# A nanobody interface with a GntR-family regulator

The target was a GntR-family transcriptional regulator from Actinomycetes. Its site combined a nonpolar patch, assembled from strand, loop and helix residues, with a polar edge.

Target sequence: MSLAIRIRDEDPTPPYEQLRAQIATAIVTGQLATGTRIPPVRQLARDLGVATGTVARAYKELEQAGLVSTGRGAGTRVTGTASTTSPDPLDALAEDFVARARALGSPDEAIREAVTSQLT

Starting nanobody: QVQLQESGGGLVQPGGSLRLSCAASGFTNLFDADNWVRQAPGEGREWVSSILGYNGKPYYADSVKGRFTIARDNVKNTLYLLMDSLKSDDTAVYYCARDSNGDYGDPSYYLSWGQGTQVTVSS

Co-folded model of the target and the binder:
Amino acid sequence: MSLAIRIRDEDPTPPYEQLRAQIATAIVTGQLATGTRIPPVRQLARDLGVATGTVARAYKELEQAGLVSTGRGAGTRVTGTASTTSPDPLDALAEDFVARARALGSPDEAIREAVTSQLT
Amino acid sequence: QVQLQESGGGLVQPGGSLRLSCAASGFTNLFDADNWVRQAPGEGREWVSSILGYNGKPYYADSVKGRFTIARDNVKNTLYLLMDSLKSDDTAVYYCARDSNGDYGDPSYYLSWGQGTQVTVSS
């Protein structure tokens, strides 16, 4: 699997969602290990040639999903884990999402509705 | 855990060229940056060049811009430094190092280091 991030201007998906999805996938597939620090917002924005707001929003959404965490002085670190029980990346993403949502106290129906609302 | 091993150093005349290689084994994270650092006798470590794994973007110290080229072969998991127009000031032990936290311009933050390869530029 290629270790790359690509933001495509011709893609109707907004740049922040493209970035969020690629980092989230890297976390759940093990291309980005738990505990690893990820680059500061301004550094990644400069290195990718995108606006700092694009990266900031992607990181915010990753943190809200429980995939990364920001500590005082420690920067932003990966808190999600790769699934080792399935070769299908979609199943690995679903397993991790459900586990983290339950850890936040979400009931199953809220989890279901959250996923459904993103598909529309 | 990544292990790094440099090779390709040697004795070369001023104006000459060398290609250094750094074989990597072990896990590679999405945001890893690979780095070349050199240390002349009796001096501190000097950052030379970095390449970002996730987009291939290279960075160079001013002292080597236009003369050195960093490259990475992701299939072979090997980092290269192509050194052209070598000067006596380039004499040093060259190390490859990996940074997983995005601080690629500051060797004090590098997590994994090779053992080094000697480059000597002498007439």

All structures and outcomes here were computed, and none came from measurement. Numbering is sequential along each chain, not by an antibody scheme. Residues belong to the nanobody unless marked as the target's. Each trial was compared with the reference, the best design up to that point.

## CDR2 and CDR3 along the target surface

Trial 1 combined G53->N, Y54->R and G102->E. G53 had grazed target L3, Y54 had packed against target I5, L44 and L48, and the backbones of Y54 and G102 had hydrogen-bonded to target I5 and Q43, respectively. The variant was predicted to be a far weaker binder than the start. No reliable pose emerged, though placing charge on the nonpolar patch may have contributed.

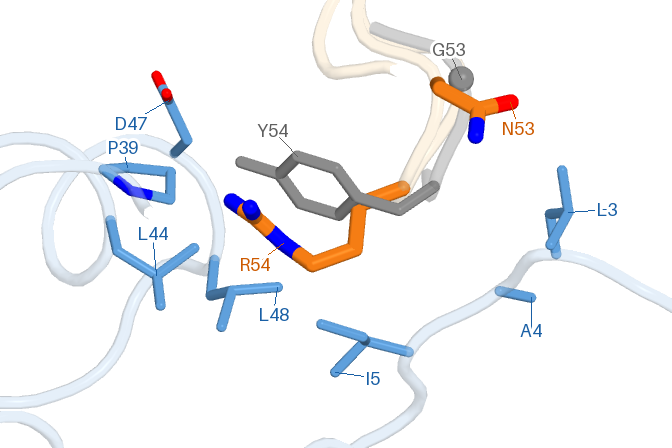
Y54->R and G53->N are overlaid on the earlier pose, with old side chains gray, new ones orange, and target residues including L3, I5, L44 and L48 blue. Throughout, dashed lines are the polar contacts of just the one model drawn; a bond that most other predictions lack is treated as absent in the text.

Trial 2 made N101->G in CDR3, where asparagine had rested against target R37. The variant was predicted to bind more strongly and became the reference. Glycine only brushed target R37, I38 and P39, while Y109 gained packing on target R37 and Y104 lost its hydrogen bond to target D47. Removing the side chain probably let the loop settle more comfortably.

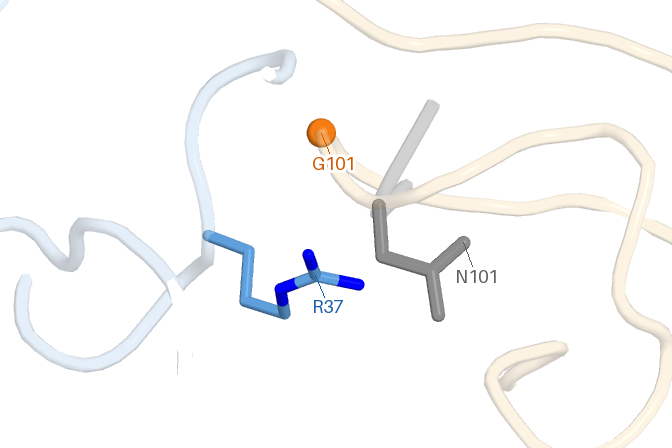
N101->G is shown beside target R37.

Trial 3 paired N55->K with Y104->E. N55 had hydrogen-bonded to the backbone of target D47, while Y104 had touched target Q43 and hydrogen-bonded to target R46. The predicted result was a large loss. Without a trustworthy pose the cause remained uncertain, although glutamate might have been repelled by target D47.

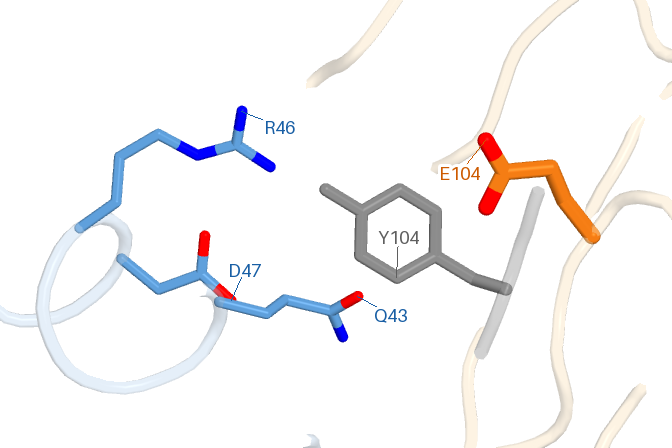
Y104->E is overlaid on the earlier pose near target Q43, R46 and D47.

Trial 4 made G101->V, where glycine had skimmed target R37, I38 and P39. The modelled variant was a far weaker binder than the reference. Valine packed against those same residues, and F27 and Y54 gained contacts, but Y59, Y104 and Y109 lost interactions along the polar edge. As with asparagine, a side chain here apparently added local contact at the expense of overall fit.

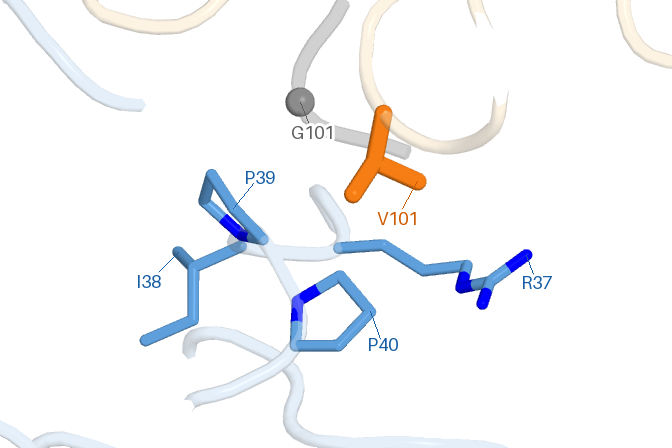
G101->V is shown against target R37, I38, P39 and P40.

## The nonpolar patch and its borders

Trial 5 combined F27->L and L30->F in CDR1. F27 had lightly touched target L3. L30 had nestled among target L3, A4, I5, A26 and L32, with a backbone hydrogen bond to target Q31. The variant was predicted to bind far less strongly. It could not be placed with confidence; perhaps the ring was too bulky for leucine's niche.

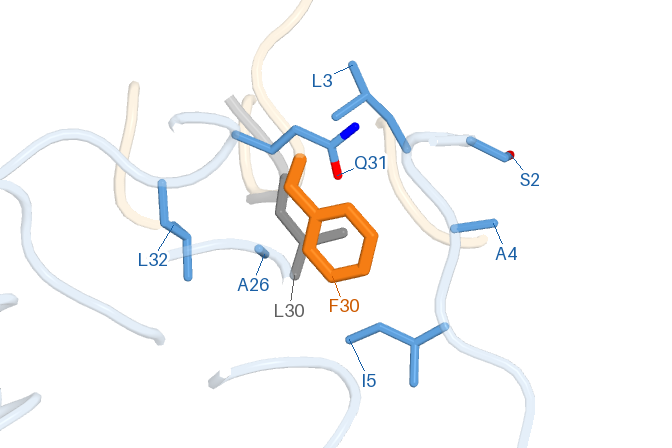
L30->F is overlaid on the earlier pose among target L3, A4, I5, A26 and L32.

Trial 6 made N55->K, Y59->D and D103->N. N55 and Y59 had both hydrogen-bonded to target D47, while D103 had grazed target R37 and Q43. The computed outcome was a large loss. No dependable pose explained it, but exchanging a hydrogen-bond donor for an acid beside target D47 was plausibly costly.

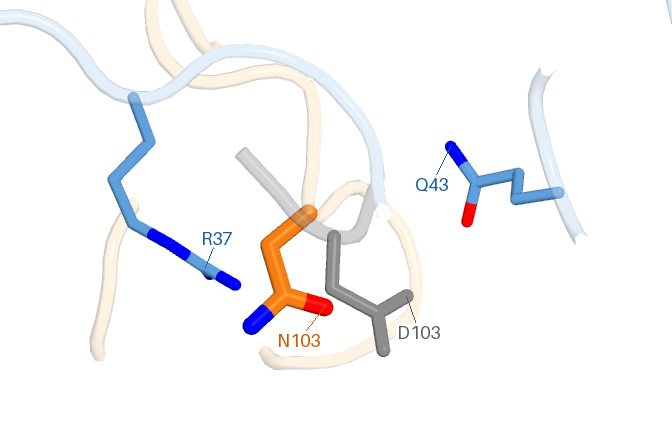
D103->N is overlaid on the earlier pose near target R37 and Q43.

Trial 7 paired N29->S with Y54->F. N29 had hydrogen-bonded to the backbone of target A33. Y54 had lain against target I5, L44 and L48 and hydrogen-bonded to target D47. The variant was a stronger predicted binder, and both substitutions were kept. S29 bonded to the backbone of target Q31, F54 extended its packing to target A4, and Y104 regained its bond to target D47. A ring without a hydroxyl may have suited the nonpolar patch, but neither substitution was tested alone.

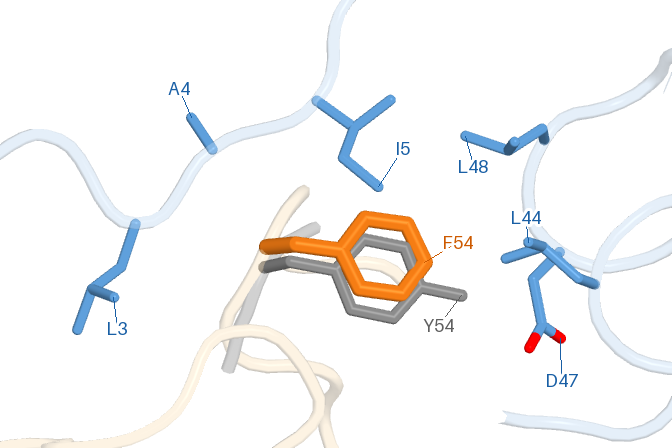
Y54->F is shown with target A4, I5, L44, D47 and L48.

Trial 8 combined S29->N, D99->L and L111->D. S29 had bonded to the backbone of target Q31, and the others had made no steady target contact. The variant was predicted to bind more strongly and became the reference. N29 again bonded to target A33, L99 brushed target R37, and D111 had no steady partner. D103 gained a hydrogen bond to target Q43 as G102 lost its own, and K57 stopped packing against target D47. These exchanges did not clearly explain the gain.

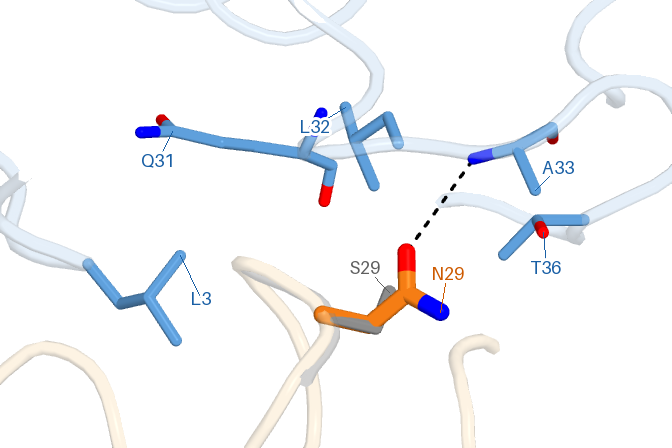
S29->N is shown near target Q31, L32 and A33.

## The loop glycines and their neighbours

Trial 9 made L52->W, G102->A and Y109->R. L52 had leaned on target D47. G102 and Y109 had bonded through their backbones to target R37, against which Y109 also packed. The prediction was a large loss, with no reliable pose. Crowding by tryptophan and repulsion between arginines were both possible causes.

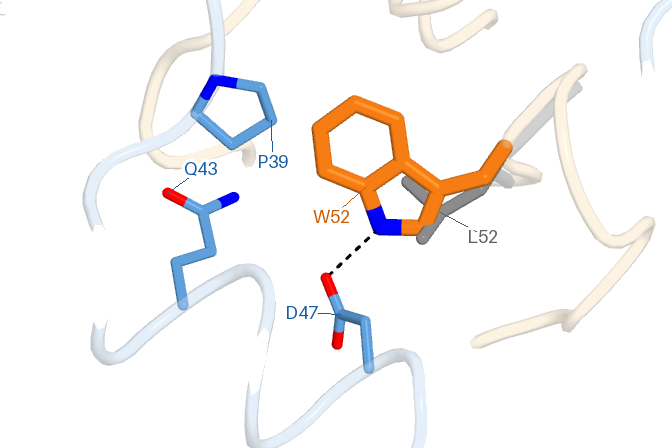
L52->W is shown near target P39, Q43 and D47.

Trial 10 combined G53->Y, K57->D and G101->Q. The glycines had grazed target L3 and R37, respectively, and K57 had hydrogen-bonded to the backbone of target R46. The modelled variant was a far weaker binder. Its placement was uncertain, though the result was consistent with limited room at position 101.

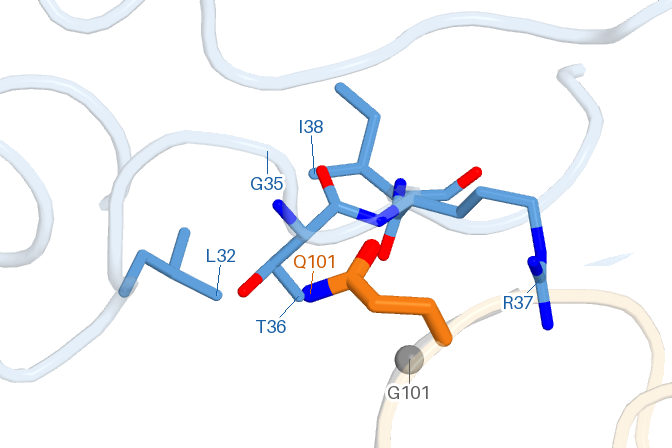
G101->Q is overlaid on the earlier pose near target T36, R37 and I38.

Trial 11 tested G102->A alone, where glycine had shared a backbone-to-backbone hydrogen bond with target R37. The variant was predicted to bind less strongly. Alanine packed against target R37, and its backbone bonded to target Q43 instead, while N29, D103 and Y104 lost contacts. Even a methyl group seemed enough to shift the loop.

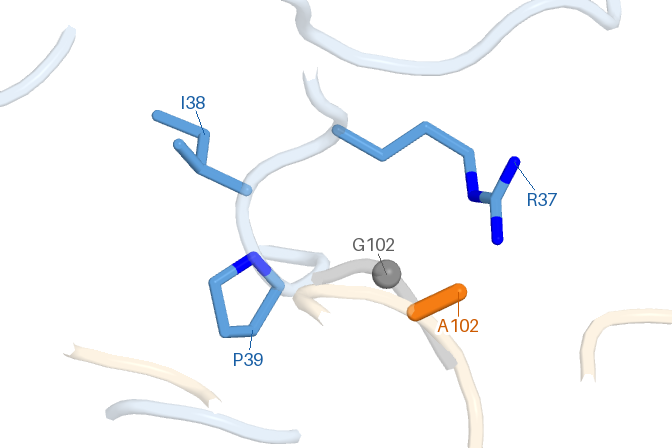
G102->A is shown beside target R37, I38 and P39.

Trial 12 made G102->L, D103->N and Y109->E. G102 and Y109 had held target R37, while D103 had touched target P40 and hydrogen-bonded to target Q43. The computed result was a large loss. Leucine made the same contacts as alanine, N103 only skimmed target Q43, and N29, Y59 and Y104 lost interactions. A new salt bridge from E109 to target R37 apparently could not offset these disruptions.

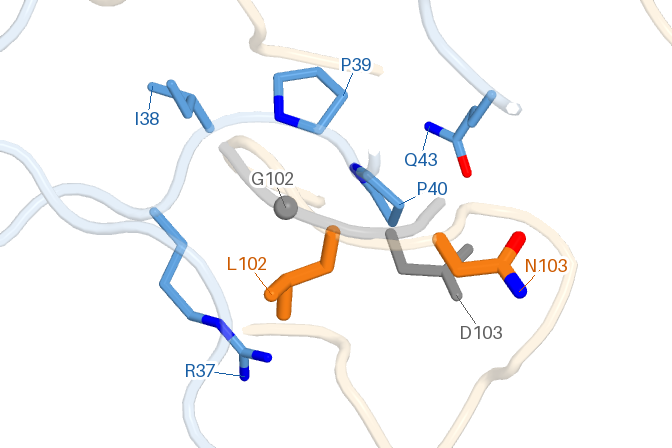
G102->L and D103->N are shown with target R37, P40 and Q43.

## CDR1 and the polar face of CDR3

Trial 13 paired F31->M with S100->Y. F31 had sat among target I5, I23, L32, I38, P39 and L44, while S100 had brushed target T36 and R37. The variant was a far weaker predicted binder and lacked a dependable pose. Flexible methionine may have filled the pocket poorly, or tyrosine may have crowded the target loop.

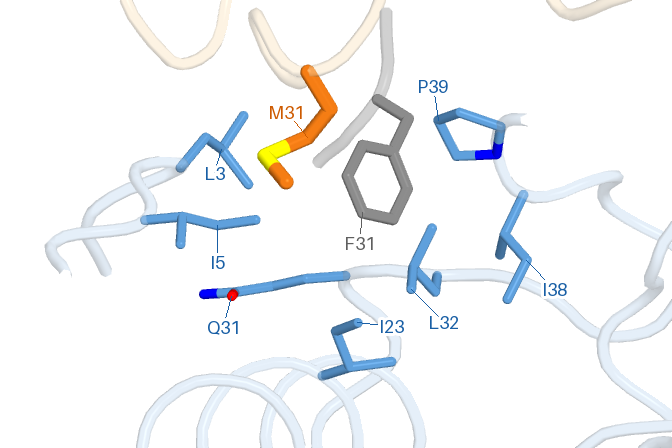
F31->M is overlaid on the earlier pose among target I5, I23, L32, I38 and P39.

Trial 14 combined D103->G and Y104->R. D103 had engaged target P40 and Q43. Y104 had packed against target Q43 and D47 and hydrogen-bonded to target R46 and D47. The variant was predicted to bind less strongly. R104 bonded to target Q43 and formed a salt bridge with target D47, but lay near the like charge of target R46. G103 kept only faint contact. Lost packing, a looser loop or repulsion could each have contributed.

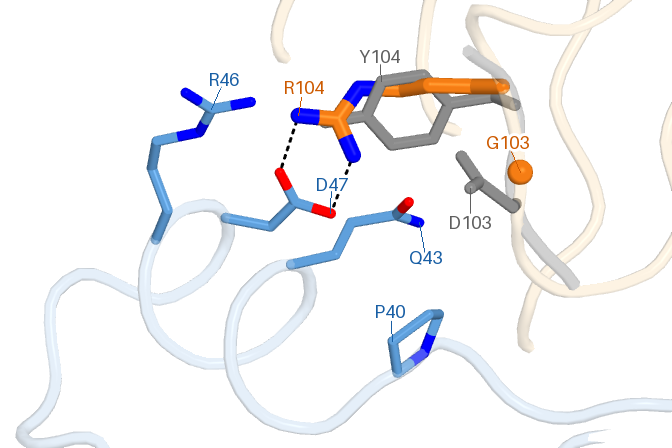
Y104->R and D103->G are shown with target P40, Q43, R46 and D47.

Trial 15 made N29->L, L99->W and Y109->E. N29 had bonded to the backbone of target A33, L99 had grazed target R37, and Y109 had packed against and bonded to that arginine. The predicted outcome was a large loss. Leucine's side chain could not supply asparagine's hydrogen bond, but without a reliable pose the cause stayed unresolved.

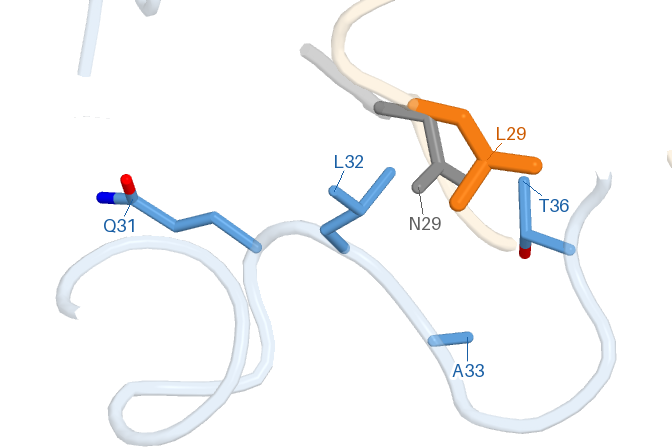
N29->L is shown near target Q31, L32, A33 and T36.

Trial 16 paired Y104->R with Y109->T. Y104 had engaged target Q43, R46 and D47, and Y109 had held target R37. The variant was predicted to be a stronger binder and became the reference. R104 bonded to target Q43 and again formed a salt bridge with target D47, close to target R46. T109 kept the backbone bond to target R37. G102 replaced D103 in bonding to target Q43, and F54 lost its packing on target I5. Set beside trial 14, this suggested that the value of R104 depended on its neighbours, or that T109 supplied the gain.

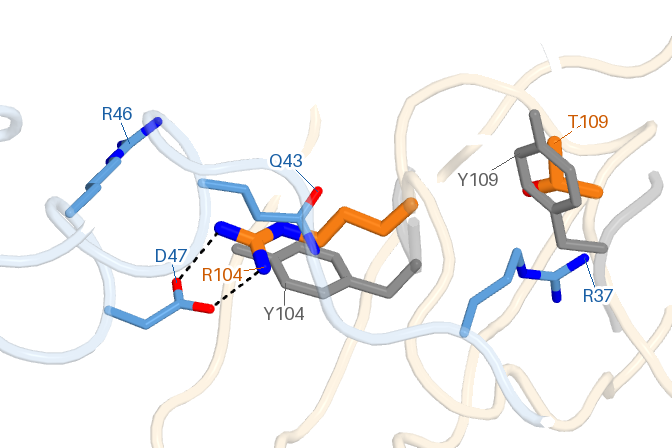
Y104->R and Y109->T are shown with target R37, Q43, R46 and D47.

## The whole interface

The trial 16 design was the best overall, with far better predicted binding than the start and a confidently modelled interface. It carried Y54->F, D99->L, N101->G, Y104->R, Y109->T and L111->D.

Final nanobody: QVQLQESGGGLVQPGGSLRLSCAASGFTNLFDADNWVRQAPGEGREWVSSILGFNGKPYYADSVKGRFTIARDNVKNTLYLLMDSLKSDDTAVYYCARLSGGDRGDPSTYDSWGQGTQVTVSS

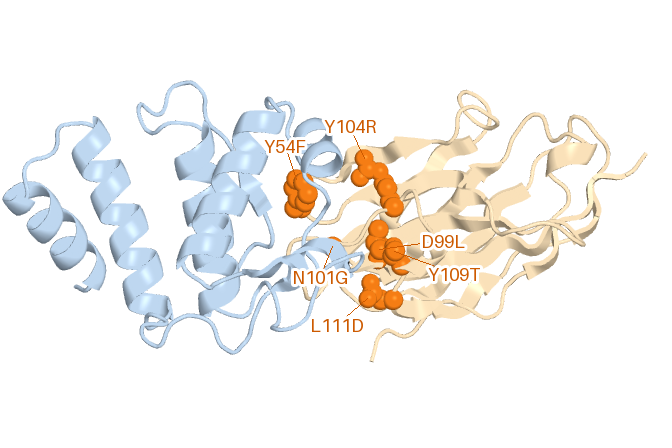
The final complex is shown with the target pale blue, the nanobody pale orange, and side chains that differ from the start as orange spheres.

The predictions favored nonpolar side chains at L30, F31 and F54 to cover the patch around target I5, L32 and L44, with N29 hydrogen-bonding at its border. Around target R46 and D47, they favored packing by L52 and polar partners at N55, K57, Y59 and R104. D103 rested on target P40, while target R37 was met by the backbone of T109 and a salt bridge from D111.

The clearest preference, supported by single substitutions, was for glycine at 101 and 102. Combined substitutions argued more tentatively against extra bulk at 30, 52 and 53, loss of the ring at 31, charge at 54, and acidic side chains facing target D47.